# Minibinder variants against the bulb-type lectin domain of rice LECRK4

The target was the bulb-type lectin domain of the G-type lectin S-receptor-like serine/threonine-protein kinase LECRK4 from Oryza sativa subsp. indica.

Target sequence: QNISLGTSLTTQGPNNAWLSPSGDFAFGFRPIDGNSSFYLLAIWFNKISDKTATWYAKTSEQEPQPIQVPSGSILQFTSTGVLSLRDPTNREVWNPGATGAPYASMLDTGNFVIAAAGGSTISWETF

Starting binder sequence: GVRATYSDGTEMKGVVIKDGKISIDASKLDPNKTIVAIATLKNGIKAKSAAQVDKNGIITIKISDIRPPDPNDVVASDKEIDTIKIIELKDLL

This is the structural model for those sequences.
């Protein structure tokens, strides 16, 4: 259920998303409709055929633009508790800013959460 | 402003827009339930978001999370939203 340090997702491998326990929601690489060489980092409804996104990584909350990454991109939950999205040239393109997290979780509520150091509170969340 | 309805078309009350978020009084729904908010934009496009009824009966939706079908069509403000319909997640699935 919890996402452990040192795990990663890739755009085209079998590990392209982390599922909530029920499987209702997925957090991961969602291909962009009409441009399948590019992906959003998104949360989507996983049990419907449309895979409708409910959240996606964006440049800012003030003037949000979707972050679009090509095939070969990697999302890493590093050994130091950092969630980092990197393109195929290993350039970091998105980071929510949490550090030292002991784990993360894709919840059945539709919320993706990164735990704070100590593990009892939330450092960052998509809600 | 934004008008919100239950799935049967009944109008929901307590719509407050603040800090890029839309808060709606959903006290008649079970707390801690995930719902799907279907926004109809003024141009007729529909976008979906997930939200949870909190312990106080309030649904909060980030405007930046409202997702048109084209990922390049980002909803920038509440002024682009016409109506929001609330359905339970099970009714979507």
């Amino acid at each position: 259920q919890n996402i452990s340090l040192g795990t990663s997702l890739t755009t085209q491998g079998p590990n392209n998303a982390w599922l909530s326990p029920s499987g209702d929601f997925a957090f991961g690489f969602r291909p962009i409709d009409g441009n399948s060489s590019f992906y959003l980092l998104a949360i989507w409804f996983n049990k419907i055929s449309d895979k409708t996104a409910t959240w996606y990584a964006k440049t800012s909350e003030q003037e949000p633009q979707p972050i679009q990454v090509p095939s070969g991109s990697i999302l890493q939950f590093t050994s130091t508790g950092v969630l980092s999205l990197r393109d195929p040239t290993n350039r970091e393109v998105w980071n929510p800013g949490a550090t030292g997290a002991p784990y993360a979780s894709m919840l059945d509520t539709g919320n993706f959460v990164i735990a704070a150091a100590g593990g009892s509170t939330i450092s960052w969340e998509t809600f | 402003g934004v008008r919100a309805t239950y799935s049967d078309g009944t109008e929901m009350k307590g719509v407050v827009i603040k800090d890029g978020k839309i808060s709606i009084d959903a006290s008649k729904l079970d707390p801690n339930k995930t719902i799907v908010a279907i926004a109809t934009l003024k141009n007729g496009i529909k976008a979906k978001s997930a939200a949870q009824v909190d312990k106080n009966g309030i649904i909060t939706i980030k405007i930046s999370d409202i997702r048109p079908p084209d990922p390049n069509d980002v909803v920038a403000s509440d002024k682009e939203i016409d109506t929001i319909k609330i359905i339970e997640l099970k009714d979507l699935l």

Every structure described here, and every gain, loss or lack of change in binding, was computed rather than measured.

## 1. P71I + L93R

The binder's loop residue P71 rested against target I32, while its terminal L93 only grazed target D24, K47 and I48. Computed binding went down, leaving the starting design as the running best. The variant could not be placed reliably, so contacts offered no explanation.

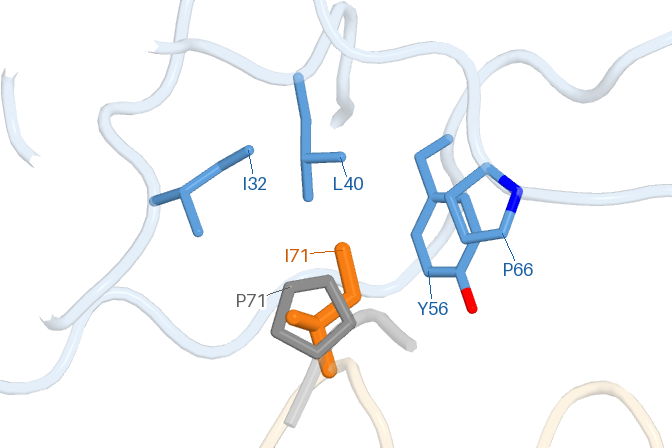
P71I beside target I32, L40, Y56 and P66, with the old side chain gray, the new one orange and target residues blue. In every panel, a dashed line is a polar contact in that particular model; the text follows the consensus of the predictions, so the two can differ.

## 2. K62F

K62, on a binder strand, hydrogen-bonded to the backbone of target T126 and F127 and lay against F127. The modelled interaction probably got weaker. Phenylalanine found no lasting contact, and its ring cannot replace lysine's hydrogen bonds, which may explain the apparent loss.

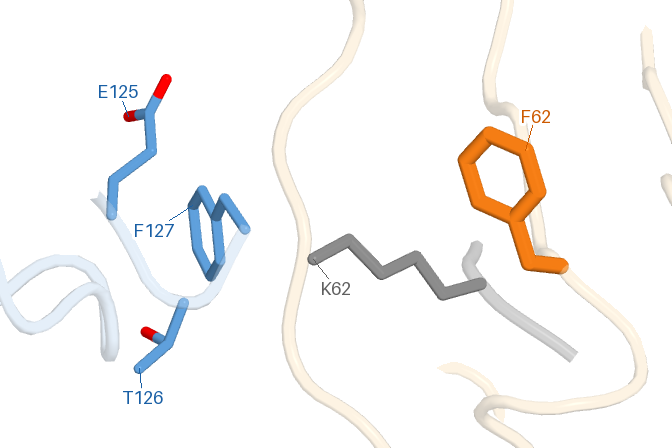
K62F with target E125, T126 and F127.

## 3. K33R + P71I

Of these two binder loop residues, K33 had no stable partner and P71 touched target I32. Computed binding was essentially unchanged. R33 stayed unengaged, while I71 reached target I32, L40, P66 and Q68. Lost hydrogen bonds, including one from binder N72 to target Q68, may have offset the wider packing.

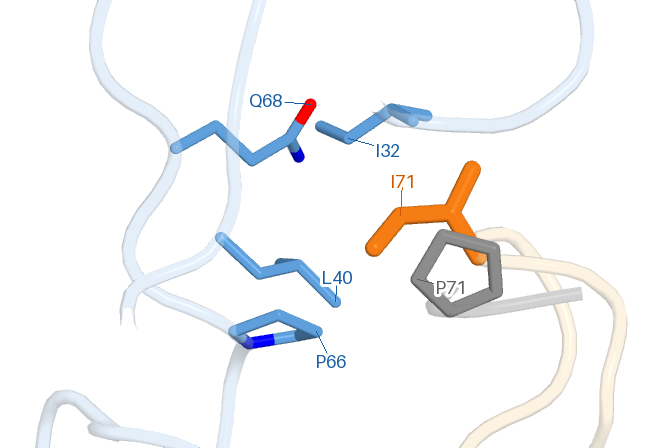
P71I among target I32, L40, P66 and Q68.

## 4. A50F + P71I

The methyl group of A50, on a binder strand, sat against target F25 and T54, and P71 met target I32. The modelled interaction became far weaker, with no dependable binding pose. Since P71I had been tolerated in design 3, the likelier cause was a phenylalanine too large for the alanine's space.

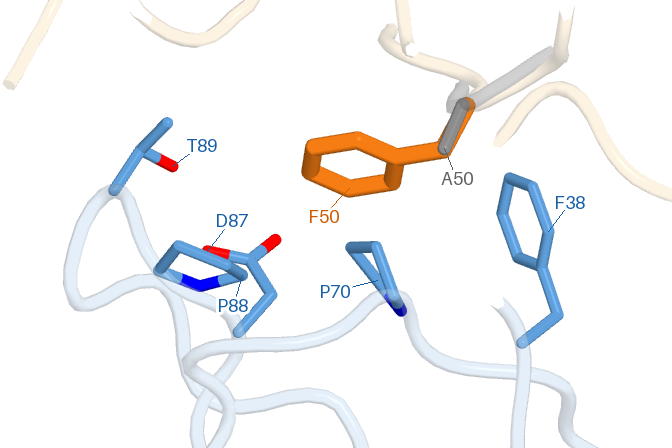
A50F with target F38, P70, D87, P88 and T89, the old binder overlaid on the new pose.

## 5. V36M + N72L + L93N

Binder strand residue V36 contacted target F45, loop residue N72 hydrogen-bonded to target Q68, and L93 brushed target D24, K47 and I48. Computed binding fell sharply, and the binder's placement became uncertain. Crowding at F45 or leucine's inability to form a side-chain hydrogen bond could have contributed, but the three effects were inseparable.

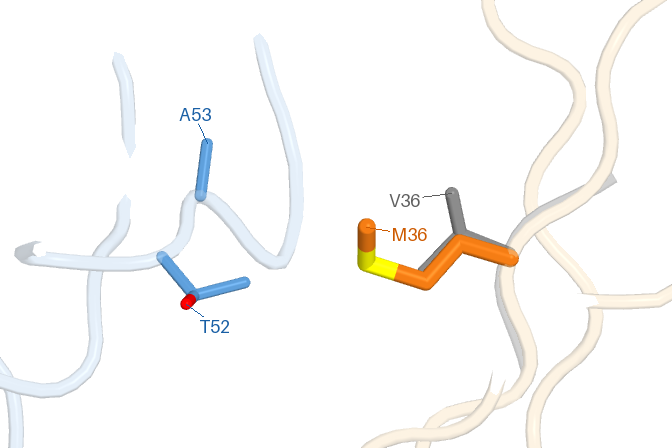
V36M with target T52 and A53, the old binder overlaid on the new pose.

## 6. Q52K + R67I

In the binder's loops, Q52 lay against target T109 and F127, and R67 against target A53 and Y56. The modelled interaction held about level. K52 retained only F127 and I67 hardly reached Y56, but new contacts from binder P69 to target Y56 and P66 may have compensated.

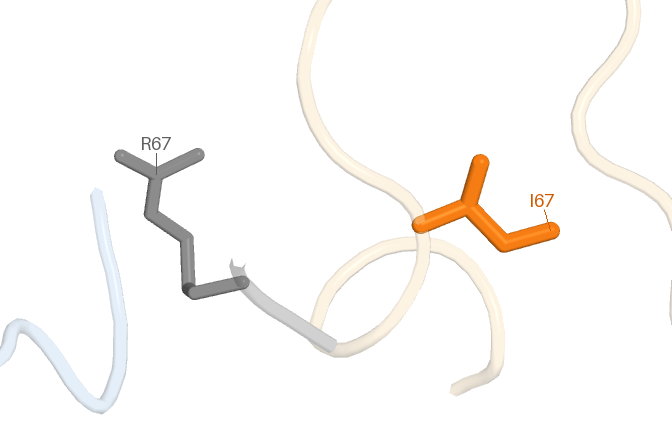
R67I, with the old binder overlaid on the new pose.

## 7. R67V

Here the binder's R67, which touched target A53 and Y56, was replaced alone. Computed binding went up, and this design became the running best. Valine kept both partners and added target T54 and W55. A short, branched, nonpolar side chain apparently fitted this stretch better than arginine, although the slightly larger isoleucine in design 6 had not settled there.

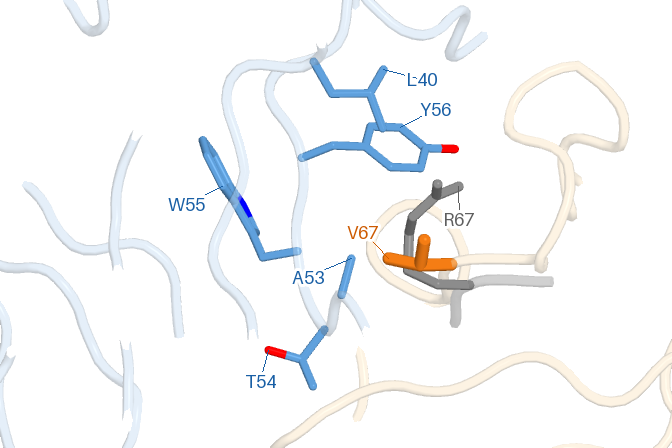
R67V with target L40, A53, T54, W55 and Y56.

## 8. K48Y + A76T

With V67 carried forward, binder strand residue K48 touched target T52, and loop residue A76 had no persistent contact. The modelled interaction got much stronger, and both mutations joined the running best.

Y48 still lay against T52, while T76 reached target P64. Binder T34 also gained contact with target F25 and moved its hydrogen bond from the backbone of target T109 to that of D108. A broad aromatic face on T52 and extra packing on P64 could both have helped, but neither was tested alone.

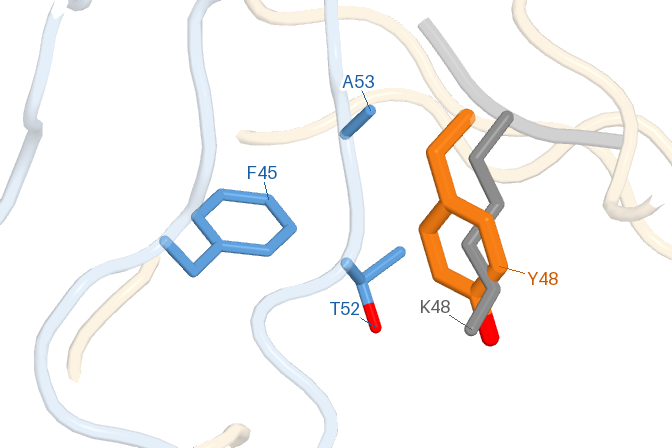
K48Y beside target F45, T52 and A53.

## 9. D65T + P68I + P71N

All three mutations fell in one binder loop. D65 touched target W55 and formed a salt bridge with target K58, and P68 skimmed target Y56. P71 contacted target L40, Y56 and P66, with a backbone hydrogen bond to Y56.

Computed binding barely moved. T65 and I68 made only glancing contacts and N71 held none, so the local contacts did not explain this tolerance.

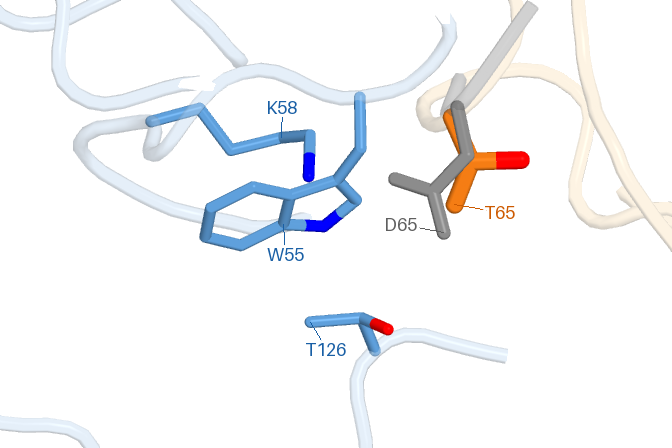
D65T with target W55, K58 and T126.

## 10. S64T

The binder's loop residue S64 made a backbone hydrogen bond to target K58. Adding a methyl group left the modelled interaction about as strong as before. T64 leaned on target P64 instead, suggesting an even exchange of contacts.

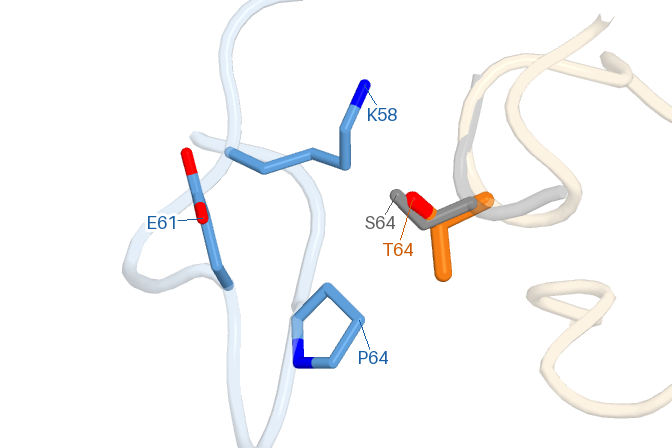
S64T near target K58, E61 and P64.

## 11. T34M + P68M + T76N

Among these binder loop residues, T34 touched target F25 and T109 and hydrogen-bonded to the target D108 backbone, P68 grazed target Y56, and T76 met target P64. No appreciable change in computed binding followed. M34 merely touched D108 and N76 disengaged, but M68 spread across target L40, Y56 and P66, perhaps repaying those losses with nonpolar contact.

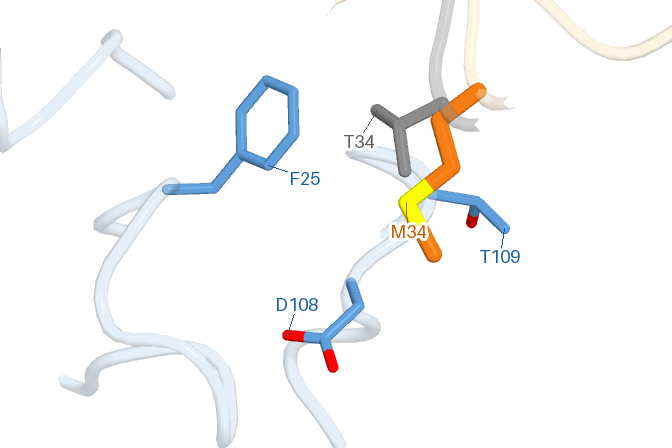
T34M with target F25, D108 and T109.

## 12. P71V + E88D + L93R

Binder P71 lay against target L40, Y56 and P66, strand residue E88 had no regular partner, and L93 touched target K47. The modelled interaction got slightly stronger, and all three mutations entered the running best.

V71 contacted target I32 and L40, while D88 remained unengaged. R93 formed a salt bridge with target D24 but also lay against the positively charged K47, which may have limited the gain. L93R had also appeared in design 1, where computed binding fell, so any benefit may depend on context.

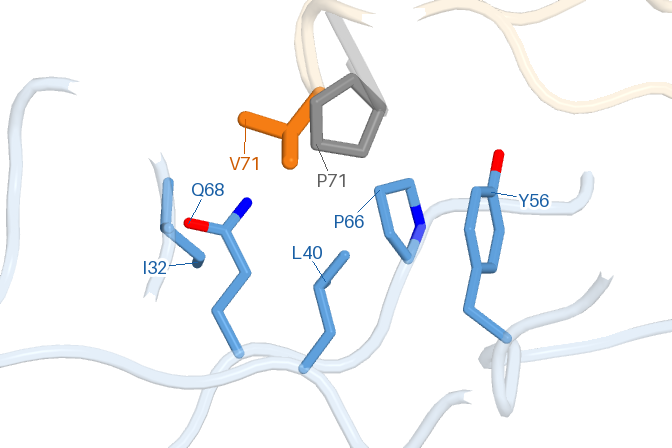
P71V among target I32, L40, Y56, P66 and Q68.

## 13. Y48L + R93N

Binder Y48 rested on target T52, and R93 paired with target D24 beside K47. Computed binding dropped steeply. L48 still touched T52 and added target T54, whereas N93 gave up the salt bridge for contact with target I48. Loss of the aromatic ring, the charge pair or both was the likely cause.

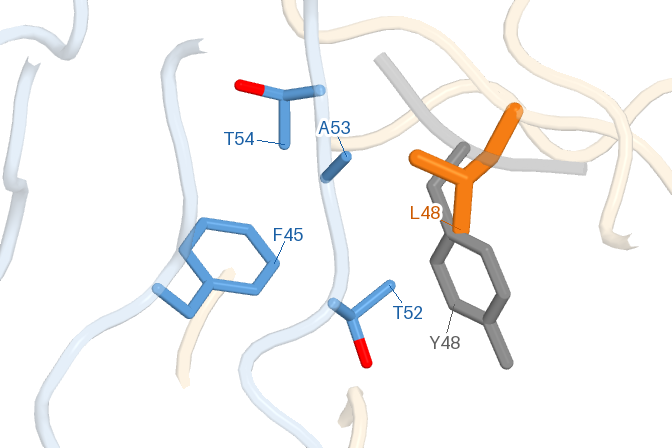
Y48L with target F45, T52, A53 and T54.

## 14. T34K + D65Y + V74L

In the binder's loops, T34 engaged target F25 and the D108 backbone, D65 engaged target W55 and K58, and V74 touched target P64. The modelled interaction weakened greatly, and no trustworthy pose emerged. Designs 9 and 11 had tolerated replacing D65 and T34, so the particular new side chains or their combined bulk may have been responsible.

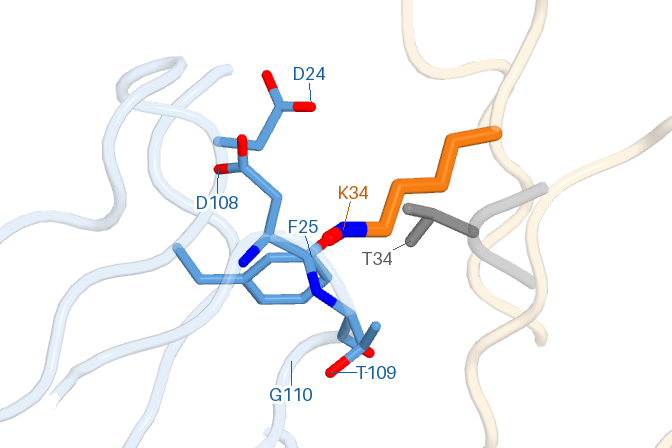
T34K near target D24, F25, D108, T109 and G110.

## 15. A50M + S64D + L92I

Binder A50 sat against target F25 and T54, S64 against target K58 and P64, and the near-terminal L92 against target F45. A large fall in computed binding resulted, and the complex had no well-defined arrangement. As in design 4, enlarging A50 was a plausible cause, though again it was not changed alone.

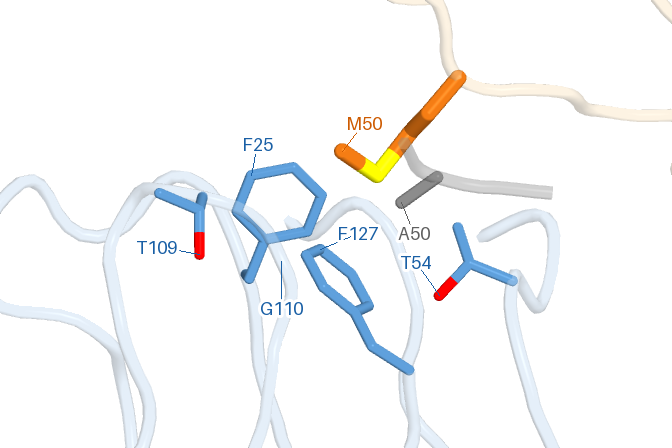
A50M among target F25, T54, T109, G110 and F127.

## 16. S49I + K62W

On the binder's strands, S49 lightly touched target T54 and K62 hydrogen-bonded to the target F127 backbone. The modelled interaction was much weaker, with no reliable pose to inspect. Together with design 2, this suggested that aromatic rings substitute poorly for K62, although S49I may have contributed.

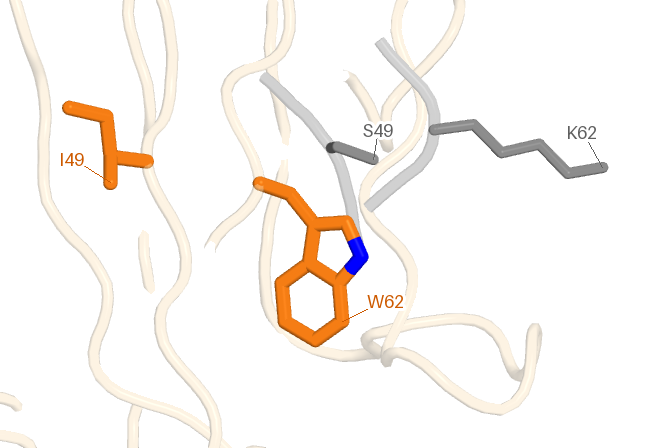
K62W and S49I, with the old binder overlaid on the new pose.

## 17. V67M

Binder V67 covered the target stretch from A53 to Y56. With methionine, computed binding went down. M67 touched only A53 and Y56, just as arginine had, supporting the inference that valine's compact shape mattered more than nonpolar character alone.

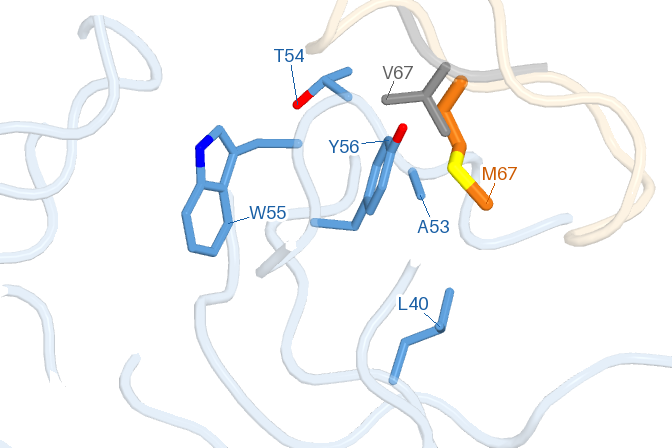
V67M with target L40, A53, T54, W55 and Y56.

## 18. V71N

Binder V71 nestled against target I32 and L40. This single mutation made the modelled interaction far weaker. N71 left both residues and hydrogen-bonded to the target D33 backbone, probably a poor trade for nonpolar packing. Asparagine had been tolerated here amid other changes in design 9, so the penalty appeared to depend on the surrounding sequence.

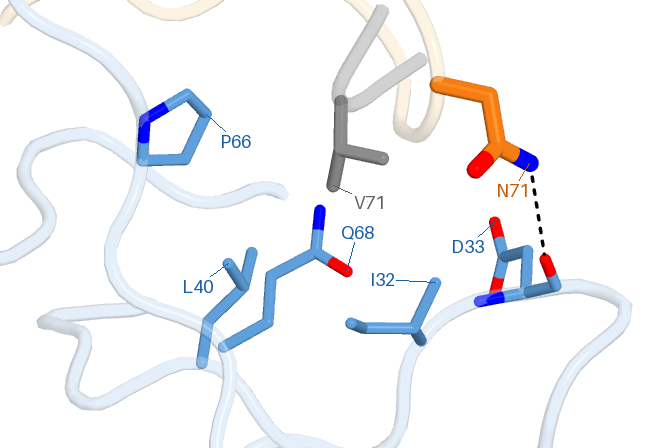
V71N near target I32, D33, L40, P66 and Q68.

## What the target wants from a binder

Design 12 was the best overall. It carried K48Y + R67V + P71V + A76T + E88D + L93R, and its modelled interaction was far stronger than the starting design's, with a confidently predicted interface.

Final binder sequence: GVRATYSDGTEMKGVVIKDGKISIDASKLDPNKTIVAIATLKNGIKAYSAAQVDKNGIITIKISDIVPPDVNDVVTSDKEIDTIKIIDLKDLR

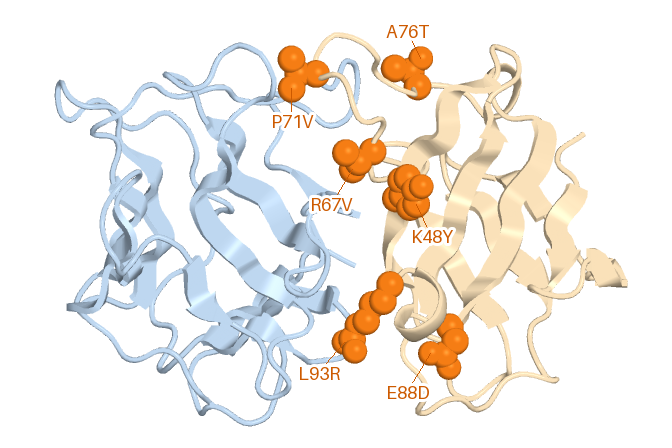
The final complex, with the target pale blue, the binder pale orange and side chains that differ from the start as orange spheres.

The predictions favor compact nonpolar side chains at three binder positions: valine at 67 against target A53 to Y56, valine at 71 against target I32 and L40, and alanine at 50 against target F25 and T54. Binder V36, L89 and L92 complete the packing around target F45. Tyrosine at 48 and threonine at 76, facing target T52 and P64, are favored as a pair.

The favored polar contacts are lysine at 62 reaching the target F127 backbone and, more tentatively, arginine at 93 pairing with target D24. Binder T34 and D65 add a hydrogen bond and a salt bridge, but these positions, like 64 and 68, accepted some substitutions.

The predictions argue against long side chains at binder position 67 and against asparagine at 71 in the final loop. Less certainly, they also disfavor bulk at 50, aromatic rings at 62, and giving up Y48 and R93 together.